Design review of a minibinder against TsaE

The target was the tRNA threonylcarbamoyladenosine biosynthesis protein TsaE from Flavobacteriia.

Target sequence: MKHIWHVQSMDQLRKVAIEFLDFFPIPKVFAFDGEMGAGKTTFITHLLQHLGIQEIEGSPTYSIINEYLNPSGIKIYHLDCYRITDKHEVLNLGLDELLDEKAYFFIEWAENIDFILPNDVIWVYIRNNDIDSIREISFQI

Starting binder: MSEEYREKARALVARYFREIGDDRSSRAVAEEIVAEIGGLEGDDAVDLYIFILHLIRDERAAR

Structure prediction before any mutation:
């Protein structure tokens, strides 16, 4: 089943993040697909806030991984795989082991580690319409 | 990677879950099976590891 939101403002993006997480009451791996500047990091920030994270760092483009622990004791990982180009690098960083943890994963540029993503990964697509600046957020389960 | 290696991997993963079936990390089990099969290096060994990793994950998801 495909789910689609059209978003015209930051207020709407926050509301979409809440609705999105209502589909996923237990930890899942989310792979975000979208061009630079499409709103992936902004959307993930809203997801983290809704999960109870108060001090949110930006995207971990250089460090690759930001780890959070929410008030309920659930681990949350924000990954940015933009700089990853090599399967050996992925395995040397232990990302395959990390993905086996019971936690929320919000992964930017996930295509760069596609080969170790679990079969039940949720791909989330964020697209920006250049003409109207309307964002489309979609996923399929 | 040849179909012979994939067949060996399937057999060894099946044996692991039949005879041991513990909750060791998928990486630890996959590394042991790659080492038991032997004969691959570099990118081919990585590809075999990834194949085995997914076999283990699929088996655990089915249980």
């Amino acid at each position: 089943m495909k789910h689609i939101w059209h978003v015209q403002s930051m207020d709407q993006l926050r509301k979409v993040a809440i609705e999105f997480l209502d589909f996923f009451p237990i930890p899942k791996v989310f792979a975000f697909d979208g061009e630079m500047g499409a709103g992936k990091t902004t959307f993930i920030t809203h997801l983290l806030q809704h999960l109870g994270i108060q001090e949110i760092e930006g995207s971990p483009t250089y460090s690759i991984i930001n780890e959070y622990l929410n008030p309920s004791g659930i681990k949350i990982y924000h990954l940015d795989c933009y700089r990853i180009t090599d399967k050996h690098e992925v395995l040397n960083l232990g990302l395959d082991e990390l993905l086996d943890e019971k936690a929320y994963f919000f992964i930017e540029w996930a295509e760069n580690i596609d080969f170790i993503l679990p079969n039940d990964v949720i791909w989330v697509y964020i697209r920006n319409n250049d003409i109207d600046s309307i964002r489309e957020i979609s996923f399929q389960i | 990677m040849s179909e012979e290696y994939r067949e060996k991997a399937r057999a060894l993963v099946a044996r692991y879950f039949r005879e041991i079936g513990d909750d060791r990390s998928s990486r630890a089990v996959a590394e042991e099976i790659v080492a038991e099969i032997g004969g691959l290096e570099g990118d081919d060994a990585v590809d075999l590891y990834i194949f085995i990793l997914h076999l283990i994950r699929d088996e655990r998801a089915a249980r």

All structures and binding outcomes here were computed, and none was tested by experiment.

Step 1. Leu12→Ala in the binder's first helix and Asp44→Glu in its third changed residues with no steady target contact. Predicted affinity went up, and this design became the current lead. Neither new residue engaged the target, so the contacts did not explain the gain.

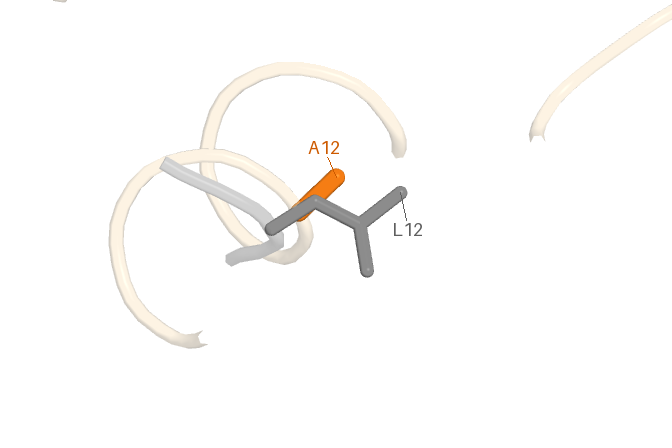
Leu12→Ala, with the old side chain gray and the new one orange; target residues, blue in the close-ups, are too distant to appear here. The close-ups each come from a single predicted structure, whose polar contacts are dashed; some don't hold up in repeat predictions, and the text doesn't count them.

Step 2. Ser26→Arg, in the second helix, replaced a residue that grazed target Asp100, while Asp43→Gln, in the third, replaced a hydrogen-bond partner of target His88. The predicted effect on binding was strongly detrimental, and both edits were dropped. No reliable bound arrangement emerged. Arginine might have been too bulky despite the nearby acid, or His88 might have preferred a short carboxylate.

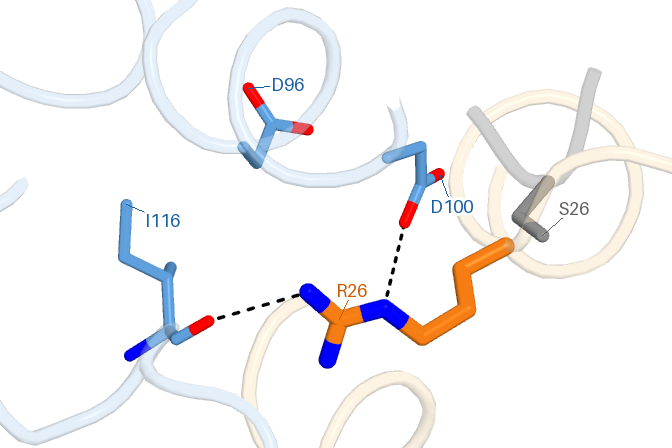
Ser26→Arg beside target Asp96, Asp100 and Ile116.

Step 3. Ser26→Leu, beside target Asp100, came with Val46→Asn and Ile50→Ala in the third helix. Val46 had rested against target Lys87, His88 and Leu91, and Ile50 against Lys87 and Phe115. With these edits installed, the design was predicted to be a far inferior binder and was set aside. Its position on the target was uncertain. Making one nonpolar side chain polar and shortening another plausibly weakened the hydrophobic packing.

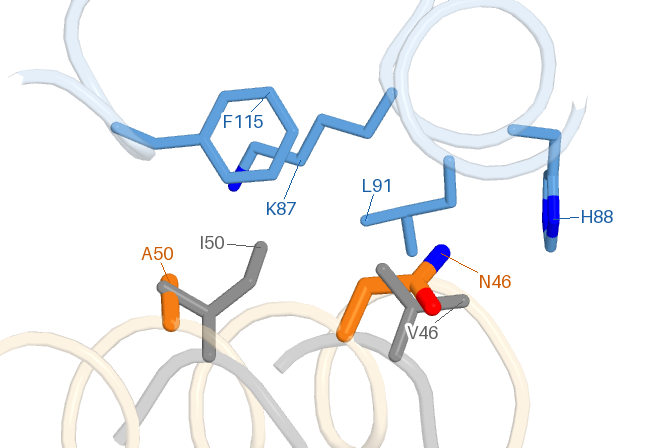
Val46→Asn and Ile50→Ala near target Lys87, His88, Leu91 and Phe115.

Step 4. Arg27→Gly, Asp43→Arg and Arg57→Phe were combined. From the second helix, Arg27 had hydrogen-bonded to the target's Leu91 backbone, formed a salt bridge with Asp96 and leaned on Glu97. From the third, Arg57 had bonded to the target's Asp96 and Ile116 backbones and paired with Asp100, while Asp43 had bonded to His88. Given these edits, predicted binding dropped sharply, and the current lead stayed. The complex could not be modeled with confidence, probably because neither glycine nor phenylalanine could supply arginine's charge and side-chain hydrogen bonds.

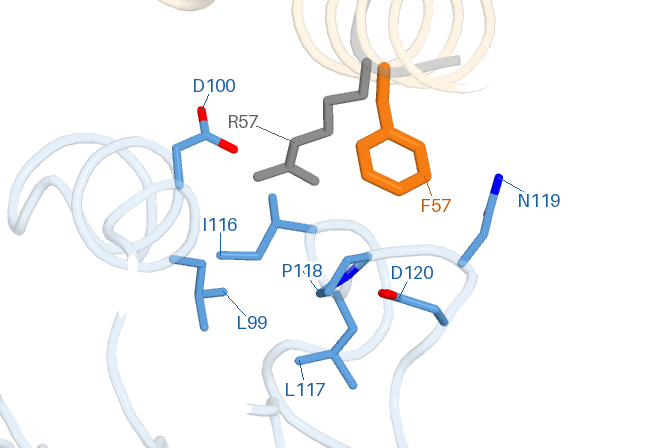
Arg57→Phe, overlaid on the earlier design's pose, near target Leu99, Asp100, Ile116 and Asn119.

Step 5. Asp47→Glu, Tyr49→Phe and Arg57→Glu all fell in the third helix. Asp47 had formed a salt bridge with target Lys87, Tyr49 had lain against target Leu91 and hydrogen-bonded to Asp96, and Arg57 had held target Asp100 and nearby backbone. Engineered into the current lead, the edits greatly loosened predicted binding and were discarded. No dependable pose was found. Glu57 would have brought negative charge to an acidic patch, and Phe49 lacked the hydroxyl for Asp96; either could have contributed.

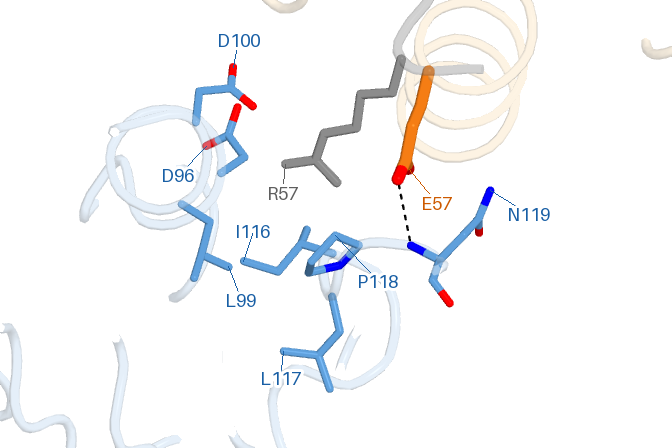
Arg57→Glu near target Asp96, Asp100 and Ile116.

Step 6. Gly42→Ala altered a binder loop residue that brushed target His88, and Asp43→Ile altered that histidine's hydrogen-bond partner. In terms of predicted binding, the pair made the design far inferior to the current lead, which was retained. The binder had no well-defined placement. Isoleucine could not provide the hydrogen bond, and alanine might have strained a turn that needed glycine's flexibility.

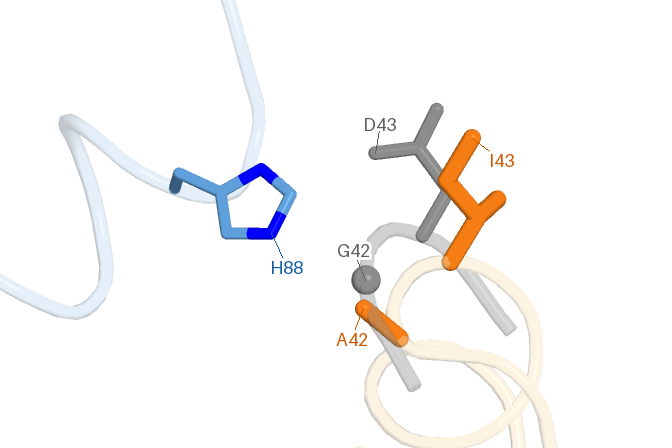
Gly42→Ala and Asp43→Ile beside target His88.

Step 7. Ser25→Thr changed a binder loop residue in light contact with target Glu97. It came with Arg27→Gln, at the residue engaging target Leu91, Asp96 and Glu97, and Val46→Ile, at the one lying against target Lys87, His88 and Leu91. Predicted affinity went down, and the edits were not kept. Thr25 made no steady contact, while Ile46 preserved valine's packing. Gln27 still touched Glu97 and gained a hydrogen bond to target Asp100, but lost the Asp96 salt bridge and the Leu91 backbone bond, the likeliest cause of the decline.

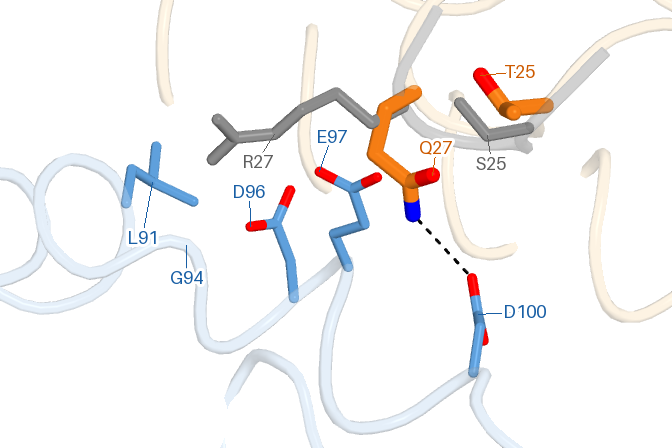
Arg27→Gln and Ser25→Thr near target Leu91, Asp96, Glu97 and Asp100.

Step 8. Arg27→Leu, Gly42→Gln and Val46→Asp changed, respectively, the binder's link to target Leu91, Asp96 and Glu97, its loop beside His88, and its packing against Lys87, His88 and Leu91. The modeled effect on binding was severely detrimental, so the current lead stood. No trustworthy complex resulted. The chemistry appeared mismatched, with a hydrocarbon facing the target's acids and a carboxylate facing its leucine.

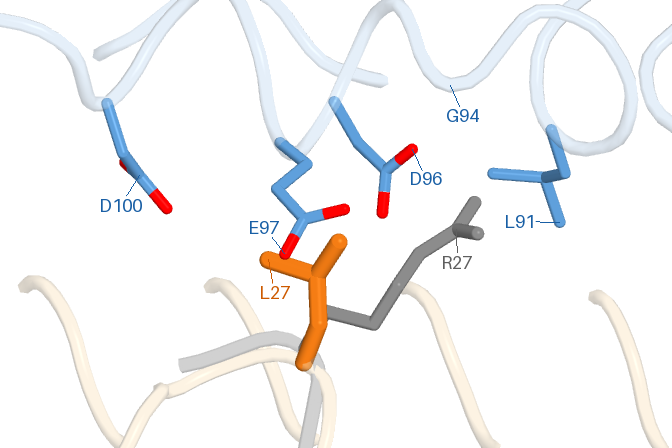
Arg27→Leu, overlaid on the earlier design's pose, near target Leu91, Asp96 and Glu97.

Step 9. Ser26→Asn changed the residue skimming target Asp100. Glu31→Gln in the second helix and Ile56→Leu in the third changed residues without steady target contacts. With these edits installed, the design was expected to be a superior binder and became the current lead. Asn26 hydrogen-bonded to Asp100, while Gln31 and Leu56 still made no steady contact. A compact amide reaching the carboxylate was a plausible reason for the gain, although that edit was never tried alone.

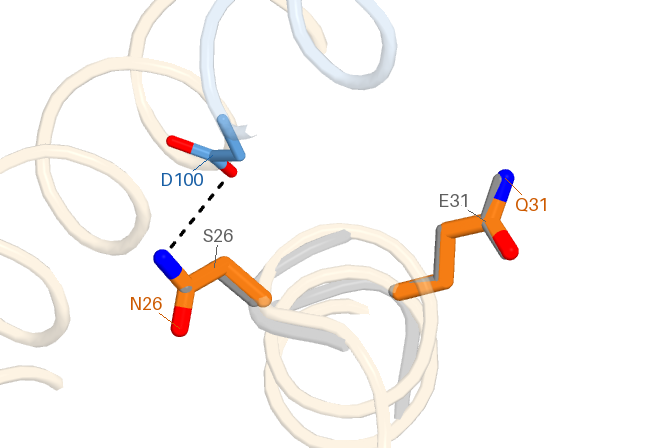
Ser26→Asn and Glu31→Gln, with target Asp100.

Step 10. Asn26→His and Arg27→Tyr replaced the binder's neighboring links to target Asp100 and to Leu91, Asp96 and Glu97. Leu53→Thr, in the third helix, replaced a residue loosely touching target Asp96, Asp100 and Ile116. Given these edits, computed binding fell steeply, and none was carried forward. The binding geometry was unresolved. Two rigid rings might have fitted poorly here, and tyrosine could not form the salt bridge.

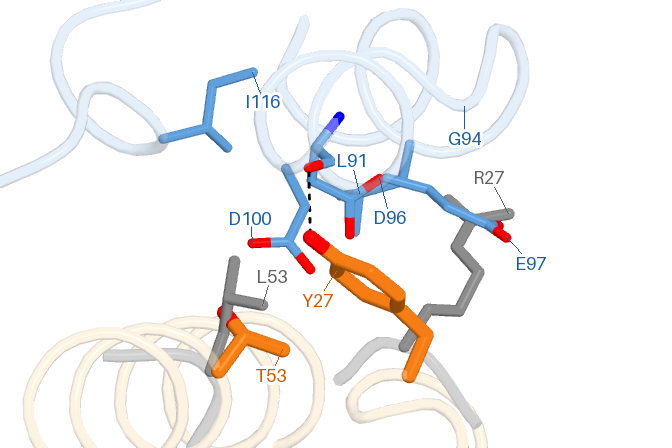
Arg27→Tyr and Leu53→Thr near target Leu91, Asp96, Glu97, Asp100 and Ile116.

Step 11. Arg27→Lys changed the partner of target Leu91, Asp96 and Glu97, and Ile50→Trp changed the residue against target Phe115. Asp58→Gln, in the third helix, replaced a hydrogen-bond partner of target Asn119. Introduced into the current lead, the edits were predicted to loosen binding greatly and were rejected. The model offered no convincing pose. Lysine kept the charge but lacked arginine's broad hydrogen-bonding group, and tryptophan might have overfilled the space beside Phe115.

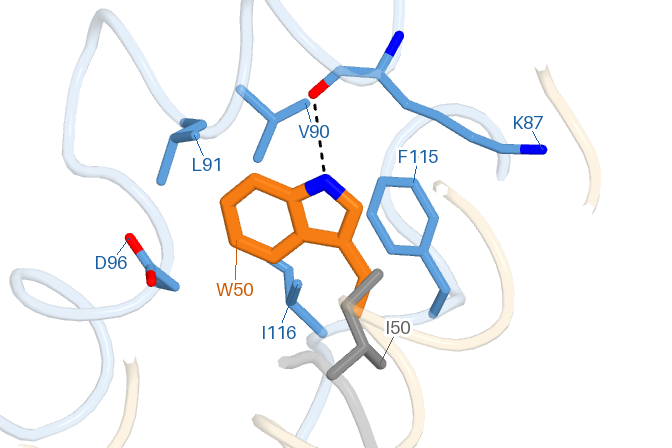
Ile50→Trp among target Lys87, Val90, Leu91, Phe115 and Ile116.

Step 12. Ser25→Gly and Leu53→Val shortened binder residues with only glancing contacts, the first to target Glu97 and the second to Asp96, Asp100 and Ile116. In terms of predicted binding, the design was about on par with the current lead, which remained in place. Gly25 had no steady contact, and Val53 only brushed Ile116. Meanwhile, binder Arg27 gained a salt bridge with target Glu97, and binder Ile50 gained packing against target Lys87 and Ile116. These gains perhaps offset the small losses.

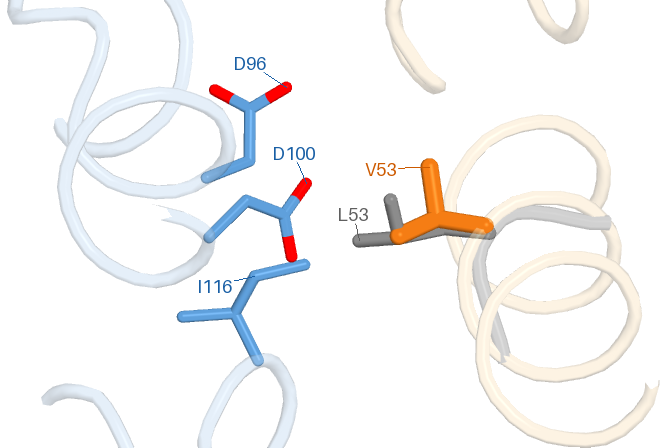
Leu53→Val near target Asp96, Asp100 and Ile116.

Step 13. Arg57→Lys replaced the residue bonding to target Asp100 and the Asp96 and Ile116 backbones, and Asp58→Phe replaced the partner of target Asn119. Predicted affinity went far down, and the pair was dropped. No credible docked structure emerged. Lysine probably could not span all of arginine's partners, and phenylalanine offered Asn119 no comparable hydrogen bond.

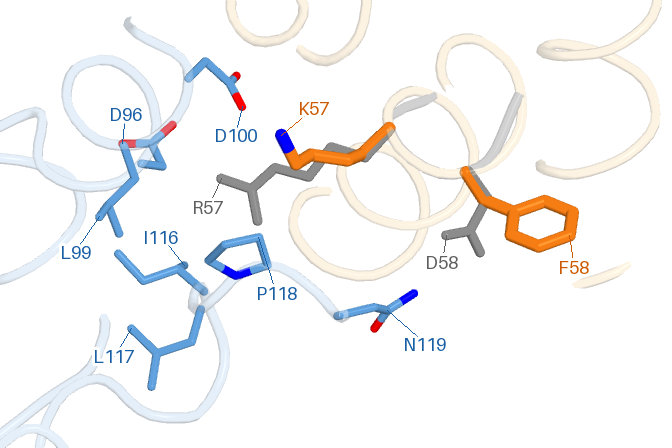
Arg57→Lys and Asp58→Phe, overlaid on the earlier design's pose, near target Asp96, Asp100, Ile116 and Asn119.

Step 14. Asn26→Glu, Arg27→Glu and Asp58→Gly changed the binder residues engaging, in turn, target Asp100, the Leu91, Asp96 and Glu97 group, and Asn119. The predicted effect on binding was highly detrimental, leaving the current lead unchanged. The binder could not be placed reliably. Adjacent glutamates would likely have repelled the target's acids, while glycine removed the side chain that reached Asn119.

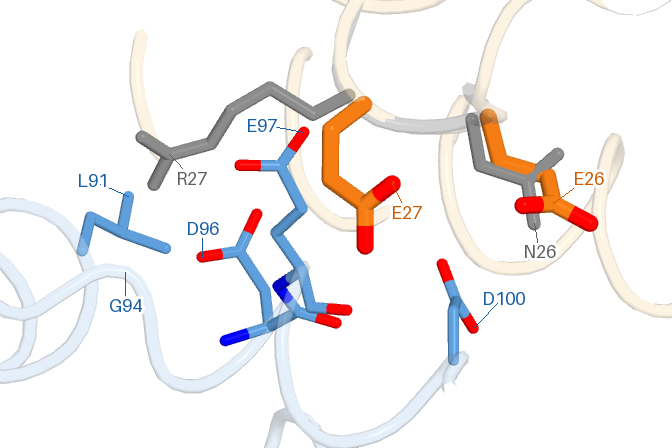
Asn26→Glu and Arg27→Glu, overlaid on the earlier design's pose, near target Asp96, Glu97 and Asp100.

Step 15. Tyr49→Asp, Leu53→Ala and Arg57→Lys ran along one face of the third helix. Tyr49 had contacted target Leu91 and Asp96, Leu53 had grazed Asp96, Asp100 and Ile116, and Arg57 had bonded to those same residues. With the edits installed, the design was modeled as a much inferior binder and was not kept. Its pose was indeterminate. Asp49 would have traded ring packing for a like charge near target Asp96, and lysine again might have been an inadequate substitute for arginine.

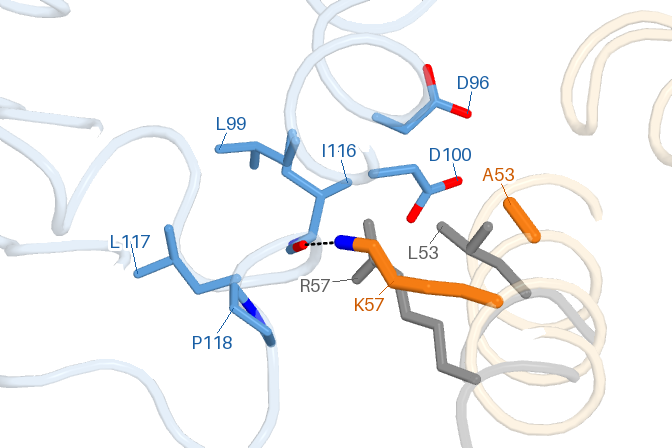
Arg57→Lys and Leu53→Ala near target Asp96, Asp100 and Ile116.

Step 16. Met1→Pro at the binder's amino terminus and Ile33→Leu in its second helix changed residues with no steady target contact. Asp58→Glu lengthened the partner of target Asn119. Given these edits, predicted binding rose, and the design became the current lead. Glu58 kept the hydrogen bond, and neither Pro1 nor Leu33 engaged the target. Better reach or greater helix stability might have helped, but the contacts did not establish a cause.

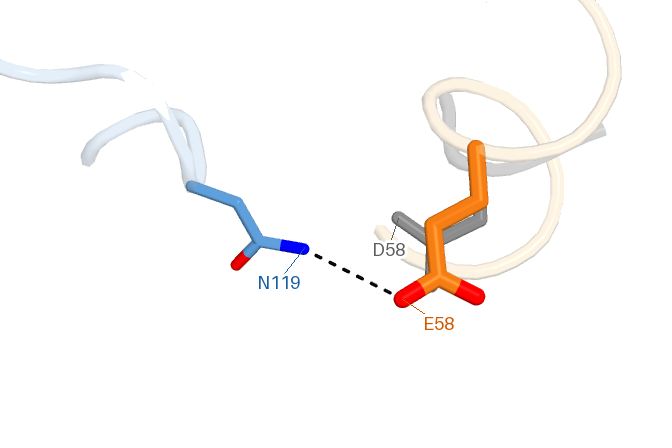
Asp58→Glu beside target Asn119.

The step 16 design was the best overall, with a confidently modeled interface and far better predicted binding than the start. It carried the edits from steps 1, 9 and 16.

Final binder: PSEEYREKARAAVARYFREIGDDRSNRAVAQELVAEIGGLEGDEAVDLYIFILHLLREERAAR

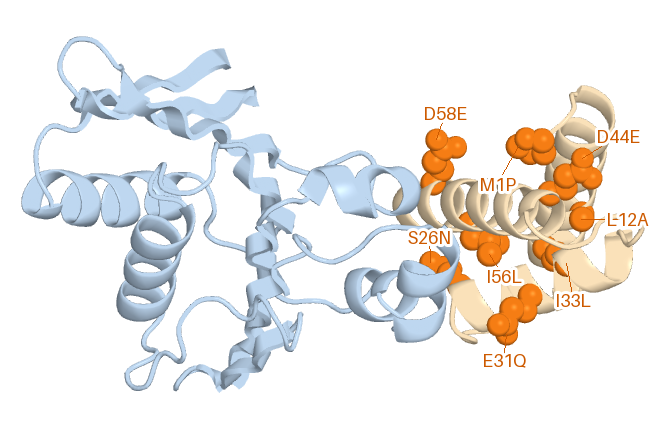
The final complex, with the target pale blue, the binder pale orange and side chains that differ from the start shown as orange spheres.

For this target, the predictions favored arginines at binder positions 27 and 57, where they paired with target Asp96 and Asp100, respectively, and also bonded to the backbone. Every design replacing either fared worse, even with lysine, although other edits always came along. A compact hydrogen-bond donor, Asn26, suited target Asp100. The favored packing came from medium-sized nonpolar side chains, binder Val46 against target Lys87 and Leu91 and binder Ile50 against target Phe115. Binder Tyr49 supplied both a ring for target Leu91 and a hydroxyl for Asp96.

Around these, the favored design placed the binder's carboxylates Asp43, Asp47 and Glu58 against target His88, Lys87 and Asn119, respectively. Binder His54, never edited, bonded to the target's Phe115 backbone and lay against Ile116. Binder positions 25 and 53 tolerated glycine and valine together. With the caution that no edit was isolated, the predictions argued against acids facing target Asp96, Glu97 and Asp100, polar residues at binder position 46, large size changes at 50, and giving up Gly42 or Asp43 beside target His88.